# Side-chain swaps in an antibody against a thiol:disulfide interchange protein

The target is a thiol:disulfide interchange protein from Bacteroidales, or possibly one domain of it: MTQVPEAAELLRRFKEAQANSAGIKISPIKTEKLLKEGTQFPDFTATDLDGRKWSNADVKGKVMVLNIWYTGCSPCRAEMSELSTWKDEMPEVMFFSSTYESAEIARPVIESQKFNWIPLVNNSSFIKYVGNNGYPLTAVIDKNGIIVMVEYGTSASKREALKQKIKSLVTH

The starting binder is an antibody Fv: VH: EVQLQQSGAELVRPGALVKLSCKASGFSSNDPAMHWVKQRPEQGLEWIGRINLNTGDTIYDPKFQGKASITADTSSNTAYLQLSSLTSEDTAVYYCARRDYDLASWELAYWGQGTSVTVSS VL: DIQMTQSPASLSVSVGETVTITCRASENIYSDLAWYQQKQGKSPQLLVYAARNLMDGVPSRFSGSGSGTQYSLKINSLQSEDFGNYYCQHTFPTRGGTFGGGTKLEIK

The predicted pose of the binder on its target:
Amino acid sequence: MTQVPEAAELLRRFKEAQANSAGIKISPIKTEKLLKEGTQFPDFTATDLDGRKWSNADVKGKVMVLNIWYTGCSPCRAEMSELSTWKDEMPEVMFFSSTYESAEIARPVIESQKFNWIPLVNNSSFIKYVGNNGYPLTAVIDKNGIIVMVEYGTSASKREALKQKIKSLVTH
Amino acid sequence: EVQLQQSGAELVRPGALVKLSCKASGFSSNDPAMHWVKQRPEQGLEWIGRINLNTGDTIYDPKFQGKASITADTSSNTAYLQLSSLTSEDTAVYYCARRDYDLASWELAYWGQGTSVTVSS
Amino acid sequence: DIQMTQSPASLSVSVGETVTITCRASENIYSDLAWYQQKQGKSPQLLVYAARNLMDGVPSRFSGSGSGTQYSLKINSLQSEDFGNYYCQHTFPTRGGTFGGGTKLEIK
Repeated sequence: MTQVPEAAELLRRFKEAQANSAGIKISPIKTEKLLKEGTQFPDFTATDLDGRKWSNADVKGKVMVLNIWYTGCSPCRAEMSELSTWKDEMPEVMFFSSTYESAEIARPVIESQKFNWIPLVNNSSFIKYVGNNGYPLTAVIDKNGIIVMVEYGTSASKREALKQKIKSLVTH
Repeated sequence: EVQLQQSGAELVRPGALVKLSCKASGFSSNDPAMHWVKQRPEQGLEWIGRINLNTGDTIYDPKFQGKASITADTSSNTAYLQLSSLTSEDTAVYYCARRDYDLASWELAYWGQGTSVTVSS
Repeated sequence: DIQMTQSPASLSVSVGETVTITCRASENIYSDLAWYQQKQGKSPQLLVYAARNLMDGVPSRFSGSGSGTQYSLKINSLQSEDFGNYYCQHTFPTRGGTFGGGTKLEIK
């Protein structure tokens, strides 16, 4: 249960602000494309909390798991200790978290929760994947870069299903 | 081949200031963090802070706020550690260190040879 | 902040013995733990990352284990070149983290 801003609306506002600051007139915003199971995870570049840059090249040939969150999301924060255990159990998996928030805003939560996934910040490019479905979004991407599971929200049963999917990809 | 080359030993007076250097070569620009670690004689290791060599952004352990100042020269891939108002407590070996870009974890895999600082009256 | 308590502080053992060094974290650190070896006059050398993964070139007689708040470094069949100091460290994405107080391993 989330009290989150609609992700599509946040992205829309962000794009309008950028265009206005550059003096560019823009057309009505097109519907943003959600992540779809069975398709290739889109190319990305992002920077983590410590300034390290990450891209598709870094995950080539590896299972990738992405958790999209923000600091105001209580369910996101509540699951972080459990998610941290997944990295220990499945060390060959690339675990990323991502928020549109700045390093300054995200760092206190990540540090207090000891959330040990690779913490992408200032990453507004992923907001569109959440759409109107709420946070967190968790996506599982196989070694070929194919999205094999997308889950919105969180619960014990959802986390168990995600974990079993991830395990099946590393033991296969 | 990756390398961290640190400046030479320093013998300084109490109250003085010293600036140490660490030049990185062979590291990816995609992982720009450089860490500094202190080791007093017959003591353990203490993390001082780190700098992003590309942007100059720093994070310090609160214990070293006001004592240490970390800067960088991006064009030469060199980080500097400045220690001010030196006392005998600052007598130590100072290391620069970096992560292994290819590991998906955060351990300090590469260490400089260390710079000995002796604060003596 | 997480505190790391390392024990024993020193240990005197013979070549061929098995040694265990322990590190306790003040709270769960989810295997975000490194082990370093430091020989006299040398820089620290990373032995183990993520609690149990040996760095390339580290002899198989070394092993890391543990979970939660309790972690160990074990050296089977100790060799003369293994003497020196050992440190654990809680690691974290943005910081070098907290080091344990160290263990001095002396060979009889």

Binder residues carry H: for the heavy chain or L: for the light chain, and target residues have no prefix. Numbering is sequential along each chain. All structures and outcomes here are computed rather than measured, and real binding may differ.

The heavy chain meets the target mainly from Asp50 to Lys53, where opposite charges pair. The light chain covers helical residues from Ser81 to Asp88 and a partly hydrophobic stretch from Ile110 to Pro119.

## Mutant 1

If H: alanine 33 to lysine and L: proline 93 to phenylalanine are made together, predicted binding falls far below that of the starting design. Originally, H:Ala33 grazes Asp50 and L:Pro93 rests on Pro119. The mutant cannot be placed reliably on the target. Either larger side chain may crowd the interface, and neither is kept.

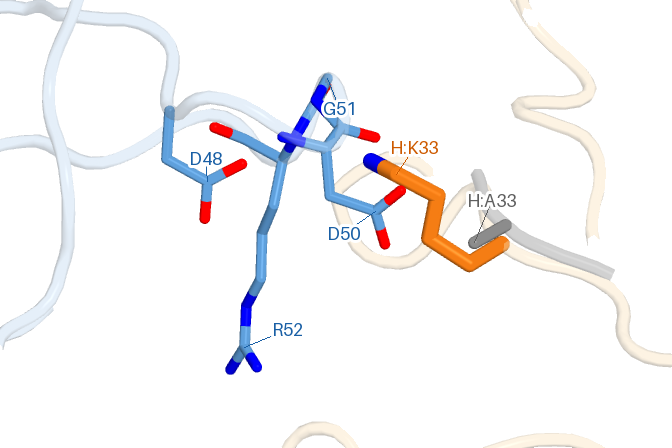
H: alanine 33 to lysine, overlaid on the earlier pose near Asp50, with the old side chain gray, the new one orange and target residues blue. These views use one predicted model apiece and draw its polar contacts as dashes; the text counts only contacts that most of the models share.

## Mutant 2

In the predictions, L: phenylalanine 92 to leucine appears to compromise binding. The ring lies against Ile110, Glu111, Lys114 and Phe115, whereas the mutant has no dependable binding position. Leucine is also hydrophobic, but probably cannot cover this patch as a broad ring does.

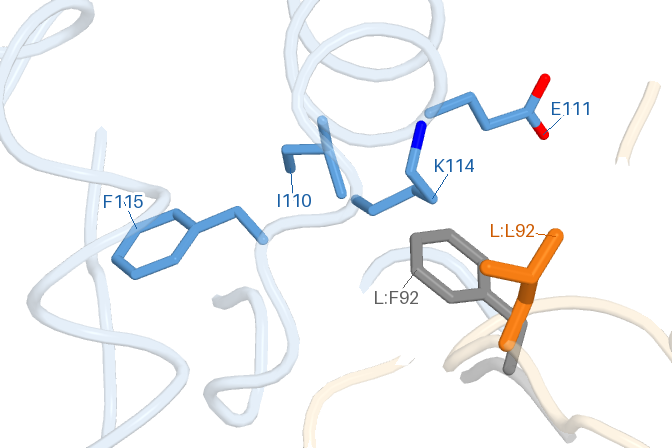
L: phenylalanine 92 to leucine, beside Ile110, Glu111, Lys114 and Phe115.

## Mutant 3

Under L: serine 31 to alanine, the interface is expected to become stronger. Alanine gives up a hydrogen bond to Asp88 but still touches it, and H:Tyr101 gains contact with Trp54. The bond may not repay the cost of stripping water from serine's hydroxyl. This mutant becomes the best design so far, the basis for further swaps.

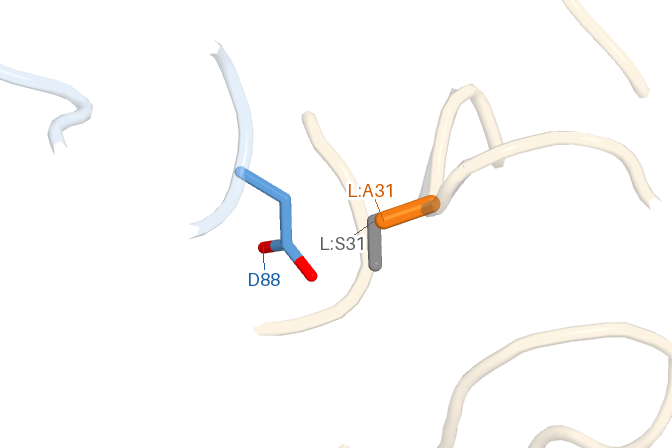
L: serine 31 to alanine, beside Asp88.

## Mutant 4

If L: aspartate 32 to asparagine is made, predicted binding suffers greatly. Both residues hydrogen bond to Asn116. Elsewhere, L:Phe92 loses Ile110, while the light chain gains contacts with Asp88 and Pro91. These shifts hardly explain so large a drop, though the negative charge may matter with Lys114 nearby.

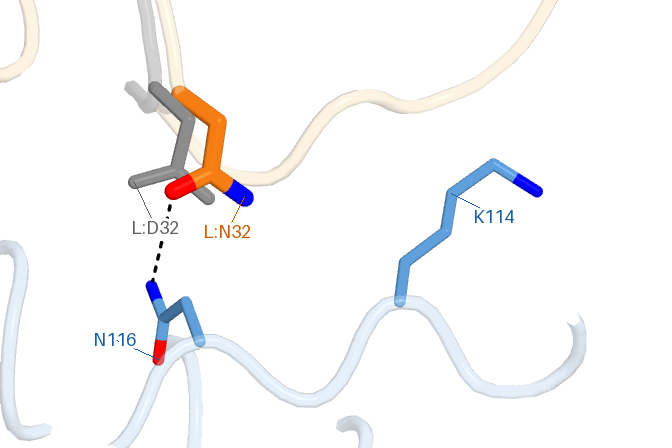
L: aspartate 32 to asparagine, beside Lys114 and Asn116.

## Mutant 5

As modelled, H: isoleucine 59 to histidine with H: tyrosine 101 to leucine appears to compromise binding severely. Beforehand, H:Ile59 touches Arg107, and H:Tyr101 hydrogen bonds to Asp50 while lying against Arg52 and Trp54. No convincing complex emerges afterward. Losing tyrosine's ring and hydroxyl is a plausible cause, but the histidine may contribute.

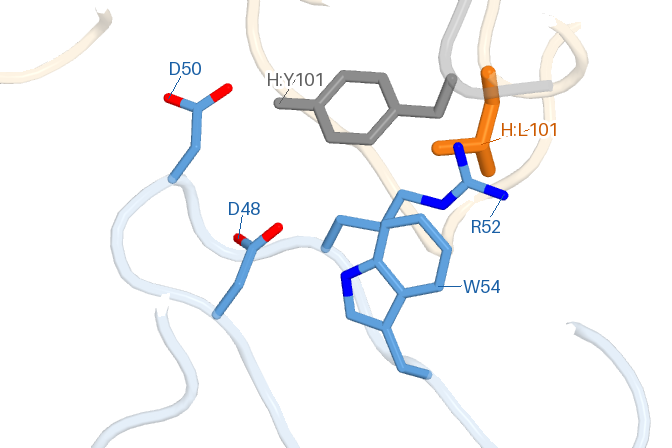
H: tyrosine 101 to leucine, overlaid on the earlier pose near Asp50, Arg52 and Trp54.

## Mutant 6

Under L: arginine 52 to lysine and L: phenylalanine 92 to tyrosine, the predicted interface becomes much weaker. The original residues supply a salt bridge to Asp88 and packing around Phe115, and the mutant's placement is uncertain. Although both swaps are conservative, lysine's shorter reach or tyrosine's added hydroxyl may fit poorly.

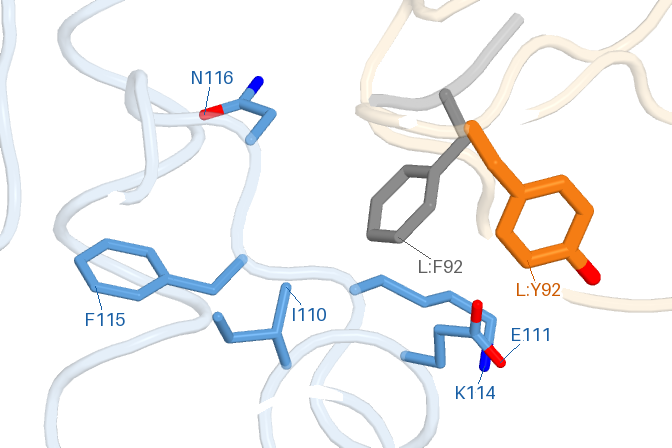
L: phenylalanine 92 to tyrosine, beside Ile110, Lys114 and Phe115.

## Mutant 7

In the predictions, H: serine 105 to arginine appears to boost binding. Serine has no lasting contact, whereas arginine makes a backbone hydrogen bond to Arg52. That bond may outweigh both the like charge of nearby Lys87 and the loss of H:Tyr101 packing against Arg52. The swap joins L:Ala31 in the best design so far.

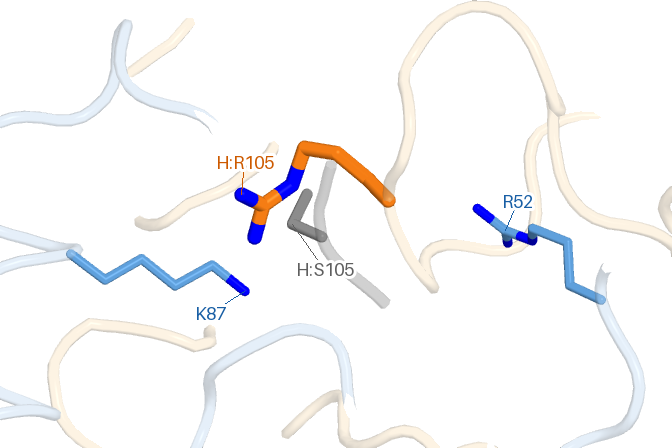
H: serine 105 to arginine, beside Arg52 and Lys87.

## Mutant 8

Under L: alanine 31 to tyrosine, the interface is expected to become far weaker. Tyrosine still touches Asp88, but H:Trp106 loses Pro119 and L:Thr94 loses Arg107. Since alanine outperforms both serine and tyrosine, this position seems to suit a small nonpolar group, and a bulky ring may displace the binder.

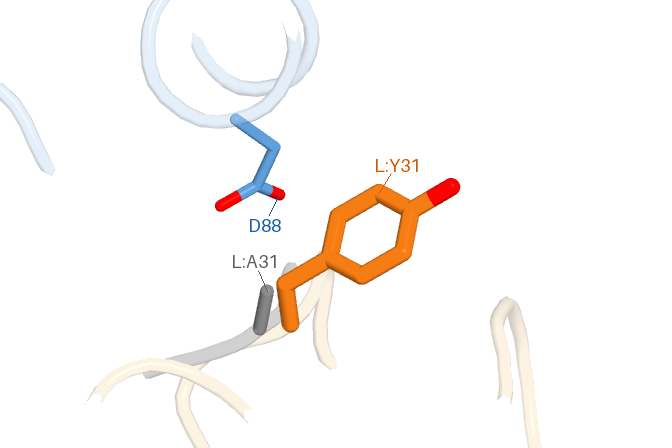
L: alanine 31 to tyrosine, beside Asp88.

## Mutant 9

If L: glutamate 27 to arginine and L: phenylalanine 92 to isoleucine are combined, predicted binding drops sharply. The mutant finds no reliable position. Arginine could repel Lys114, glutamate's salt bridge partner, while isoleucine removes the ring that lies against that same lysine and Phe115. Either could be responsible.

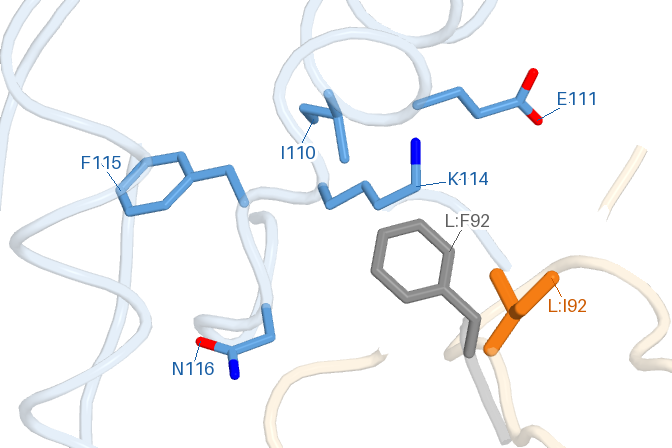
L: phenylalanine 92 to isoleucine, overlaid on the earlier pose near Ile110, Lys114 and Phe115.

## Mutant 10

As modelled, H: histidine 35 to aspartate with H: tryptophan 106 to tyrosine appears to compromise binding heavily. Tryptophan presses against Arg52, Ile118 and Pro119, but the smaller tyrosine only skims the surface. H:Asp35 lacks histidine's faint contact with Asp50, and H:Arg105 loses its bond to Arg52. Poorer packing and repulsion from Asp50 are both plausible causes.

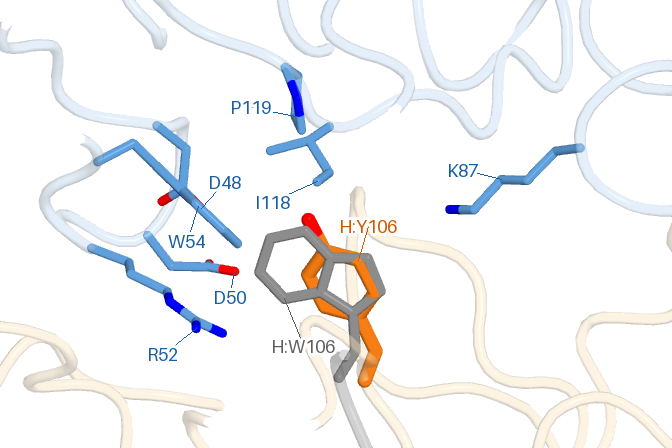
H: tryptophan 106 to tyrosine, beside Arg52, Ile118 and Pro119.

## Mutant 11

Under H: isoleucine 59 to alanine and L: glutamate 27 to leucine, the computed interface becomes much weaker. No trustworthy arrangement of the complex is found. H:Ile59 only brushes Asp50 and Arg107 beforehand, so removing the salt bridge from L:Glu27 to Lys114 seems the likelier cause, though it is not tested alone.

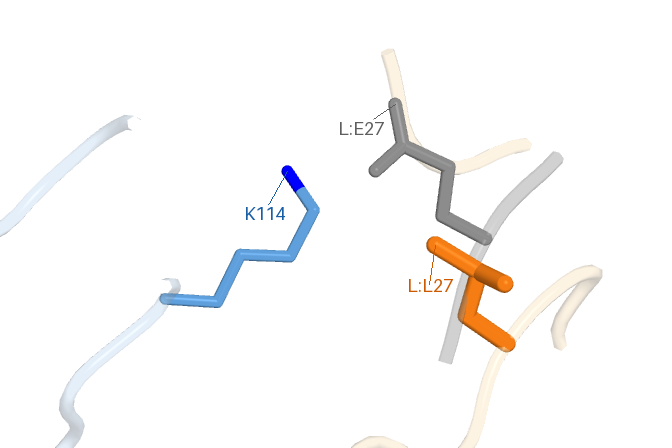
L: glutamate 27 to leucine, beside Lys114.

## Mutant 12

If H: asparagine 52 to aspartate is made, binding is predicted to be greatly compromised. Asparagine lightly touches Asp50 and Gly51, while aspartate grazes only Gly51. H:Arg99 and H:Arg105 also lose their contacts with Arg52. The new negative charge probably repels Asp50 and unsettles the surrounding interactions.

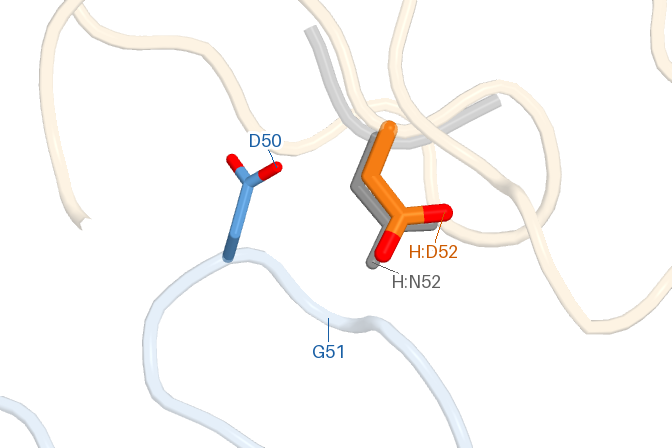
H: asparagine 52 to aspartate, beside Asp50 and Gly51.

## Mutant 13

In the predictions, L: aspartate 32 to proline with L: threonine 94 to aspartate appears to damage binding severely. Beforehand, L:Asp32 hydrogen bonds to Asn116, and L:Thr94 bonds to Glu111 while touching Leu49 and Arg107. The mutant's placement is unresolved. Proline lacks a polar side chain for Asn116, and the new aspartate may repel Glu111.

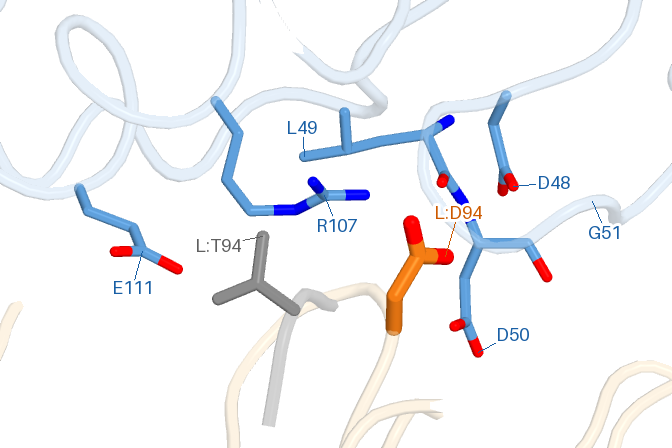
L: threonine 94 to aspartate, overlaid on the earlier pose near Leu49, Arg107 and Glu111.

## Mutant 14

Under L: proline 93 to valine and L: glycine 96 to proline, the interface is expected to become stronger. Valine keeps the contact with Pro119 and adds Leu49. H:Tyr101 regains Arg52, although L:Thr94 loses Arg107. Neither L:Gly96 nor L:Pro96 steadily touches the target, but proline may stiffen the loop. The two effects cannot be separated, and both swaps enter the best design so far.

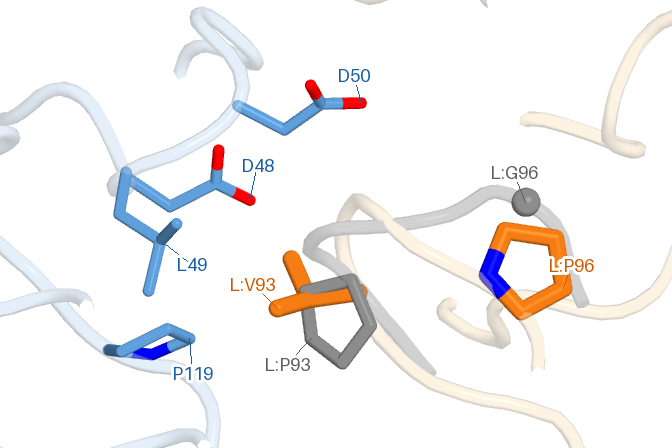
L: proline 93 to valine and L: glycine 96 to proline, with Leu49 and Pro119.

## Mutant 15

If H: serine 29 to isoleucine is made, predicted binding declines. Neither residue holds a contact with the target, and L:Thr94 actually gains packing against Arg107 and Glu111. The contacts do not explain this loss.

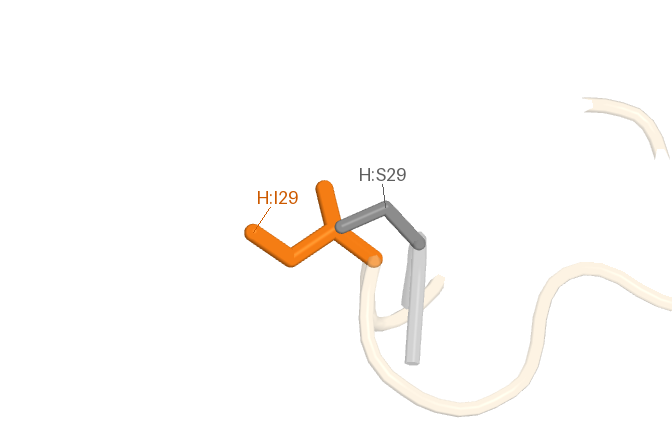
H: serine 29 to isoleucine, with no target residue close enough to show.

## Mutant 16

As modelled, L: tyrosine 30 to valine with L: aspartate 32 to asparagine appears to compromise binding greatly. Tyrosine spans Ser81, Ser84, Thr85 and Lys114, whereas valine scarcely reaches the helix. The hydrogen bond to Asn116 disappears, as does the salt bridge from L:Arg52 to Asp88. Because L:Asn32 is harmful alone in mutant 4, valine's share is uncertain.

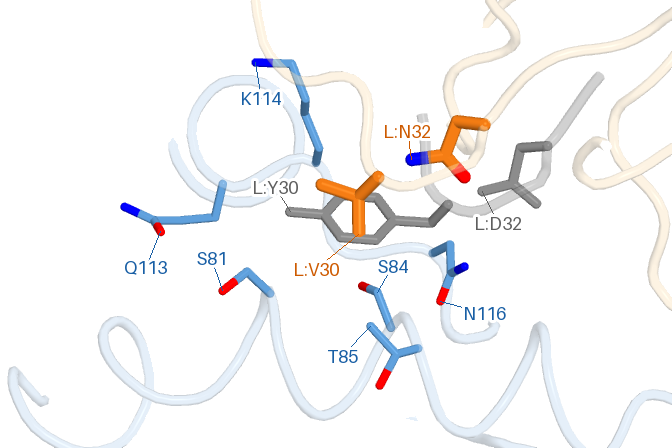
L: tyrosine 30 to valine and L: aspartate 32 to asparagine, beside Ser81, Ser84, Thr85 and Asn116.

## Mutant 17

Under H: glutamate 107 to alanine, the predicted interface becomes neither clearly stronger nor weaker. Neither side chain steadily engages the target. H:Arg105 trades its bond to Arg52 for contacts with Lys87 and the Pro91 backbone, and H:Tyr101 replaces H:Ala104 against Trp54. These exchanges may roughly cancel, and the swap is not kept.

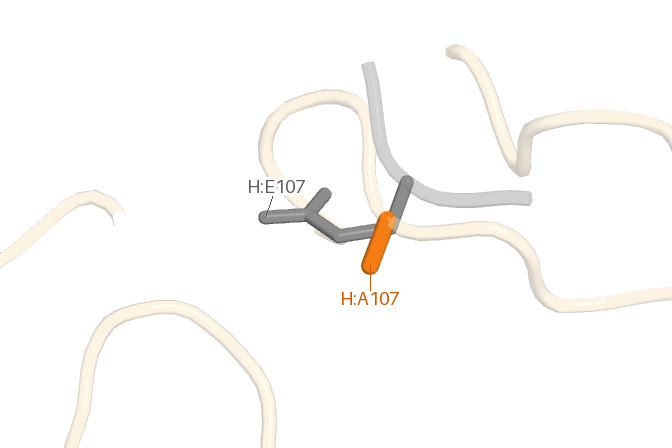
H: glutamate 107 to alanine, with no target residue close enough to show.

## What this target wants from a binder

The best design overall is mutant 14, which carries H:Arg105, L:Ala31, L:Val93 and L:Pro96. Its interface is modelled with confidence, and it is predicted to bind far better than the start.

Its sequence is: VH: EVQLQQSGAELVRPGALVKLSCKASGFSSNDPAMHWVKQRPEQGLEWIGRINLNTGDTIYDPKFQGKASITADTSSNTAYLQLSSLTSEDTAVYYCARRDYDLARWELAYWGQGTSVTVSS VL: DIQMTQSPASLSVSVGETVTITCRASENIYADLAWYQQKQGKSPQLLVYAARNLMDGVPSRFSGSGSGTQYSLKINSLQSEDFGNYYCQHTFVTRPGTFGGGTKLEIK

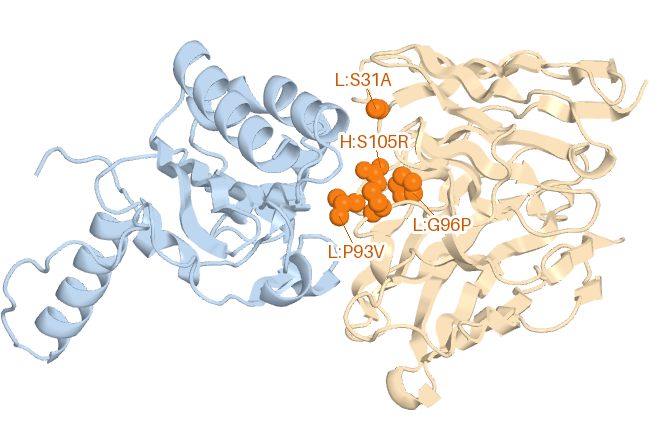
The final complex, with the target pale blue, the binder pale orange and the changed side chains as orange spheres.

The predictions favor large aromatic groups on the hydrophobic surfaces, with L:Phe92 against Ile110 and Phe115, and H:Trp106 against Trp54, Ile118 and Pro119. H:Tyr101 and L:Tyr30 add broad contacts nearby. Among these four, only L:Phe92 is tested alone.

They also favor complementary charges. H:Arg50 and H:Arg99 pair with Asp50, H:Asp31 with Arg52, L:Glu27 with Lys114, L:Arg52 with Asp88, and L:Arg95 with Glu111. Beside Asn116, L:Asp32 is preferred to its neutral amide.

The predicted gains come from small L:Ala31, from H:Arg105 with its backbone hydrogen bond, and from L:Val93 and L:Pro96 together. The modelling argues against adding acidic groups near Asp50, placing a bulky ring beside Asp88, removing negative charge near Lys114, or shrinking the aromatic side chains.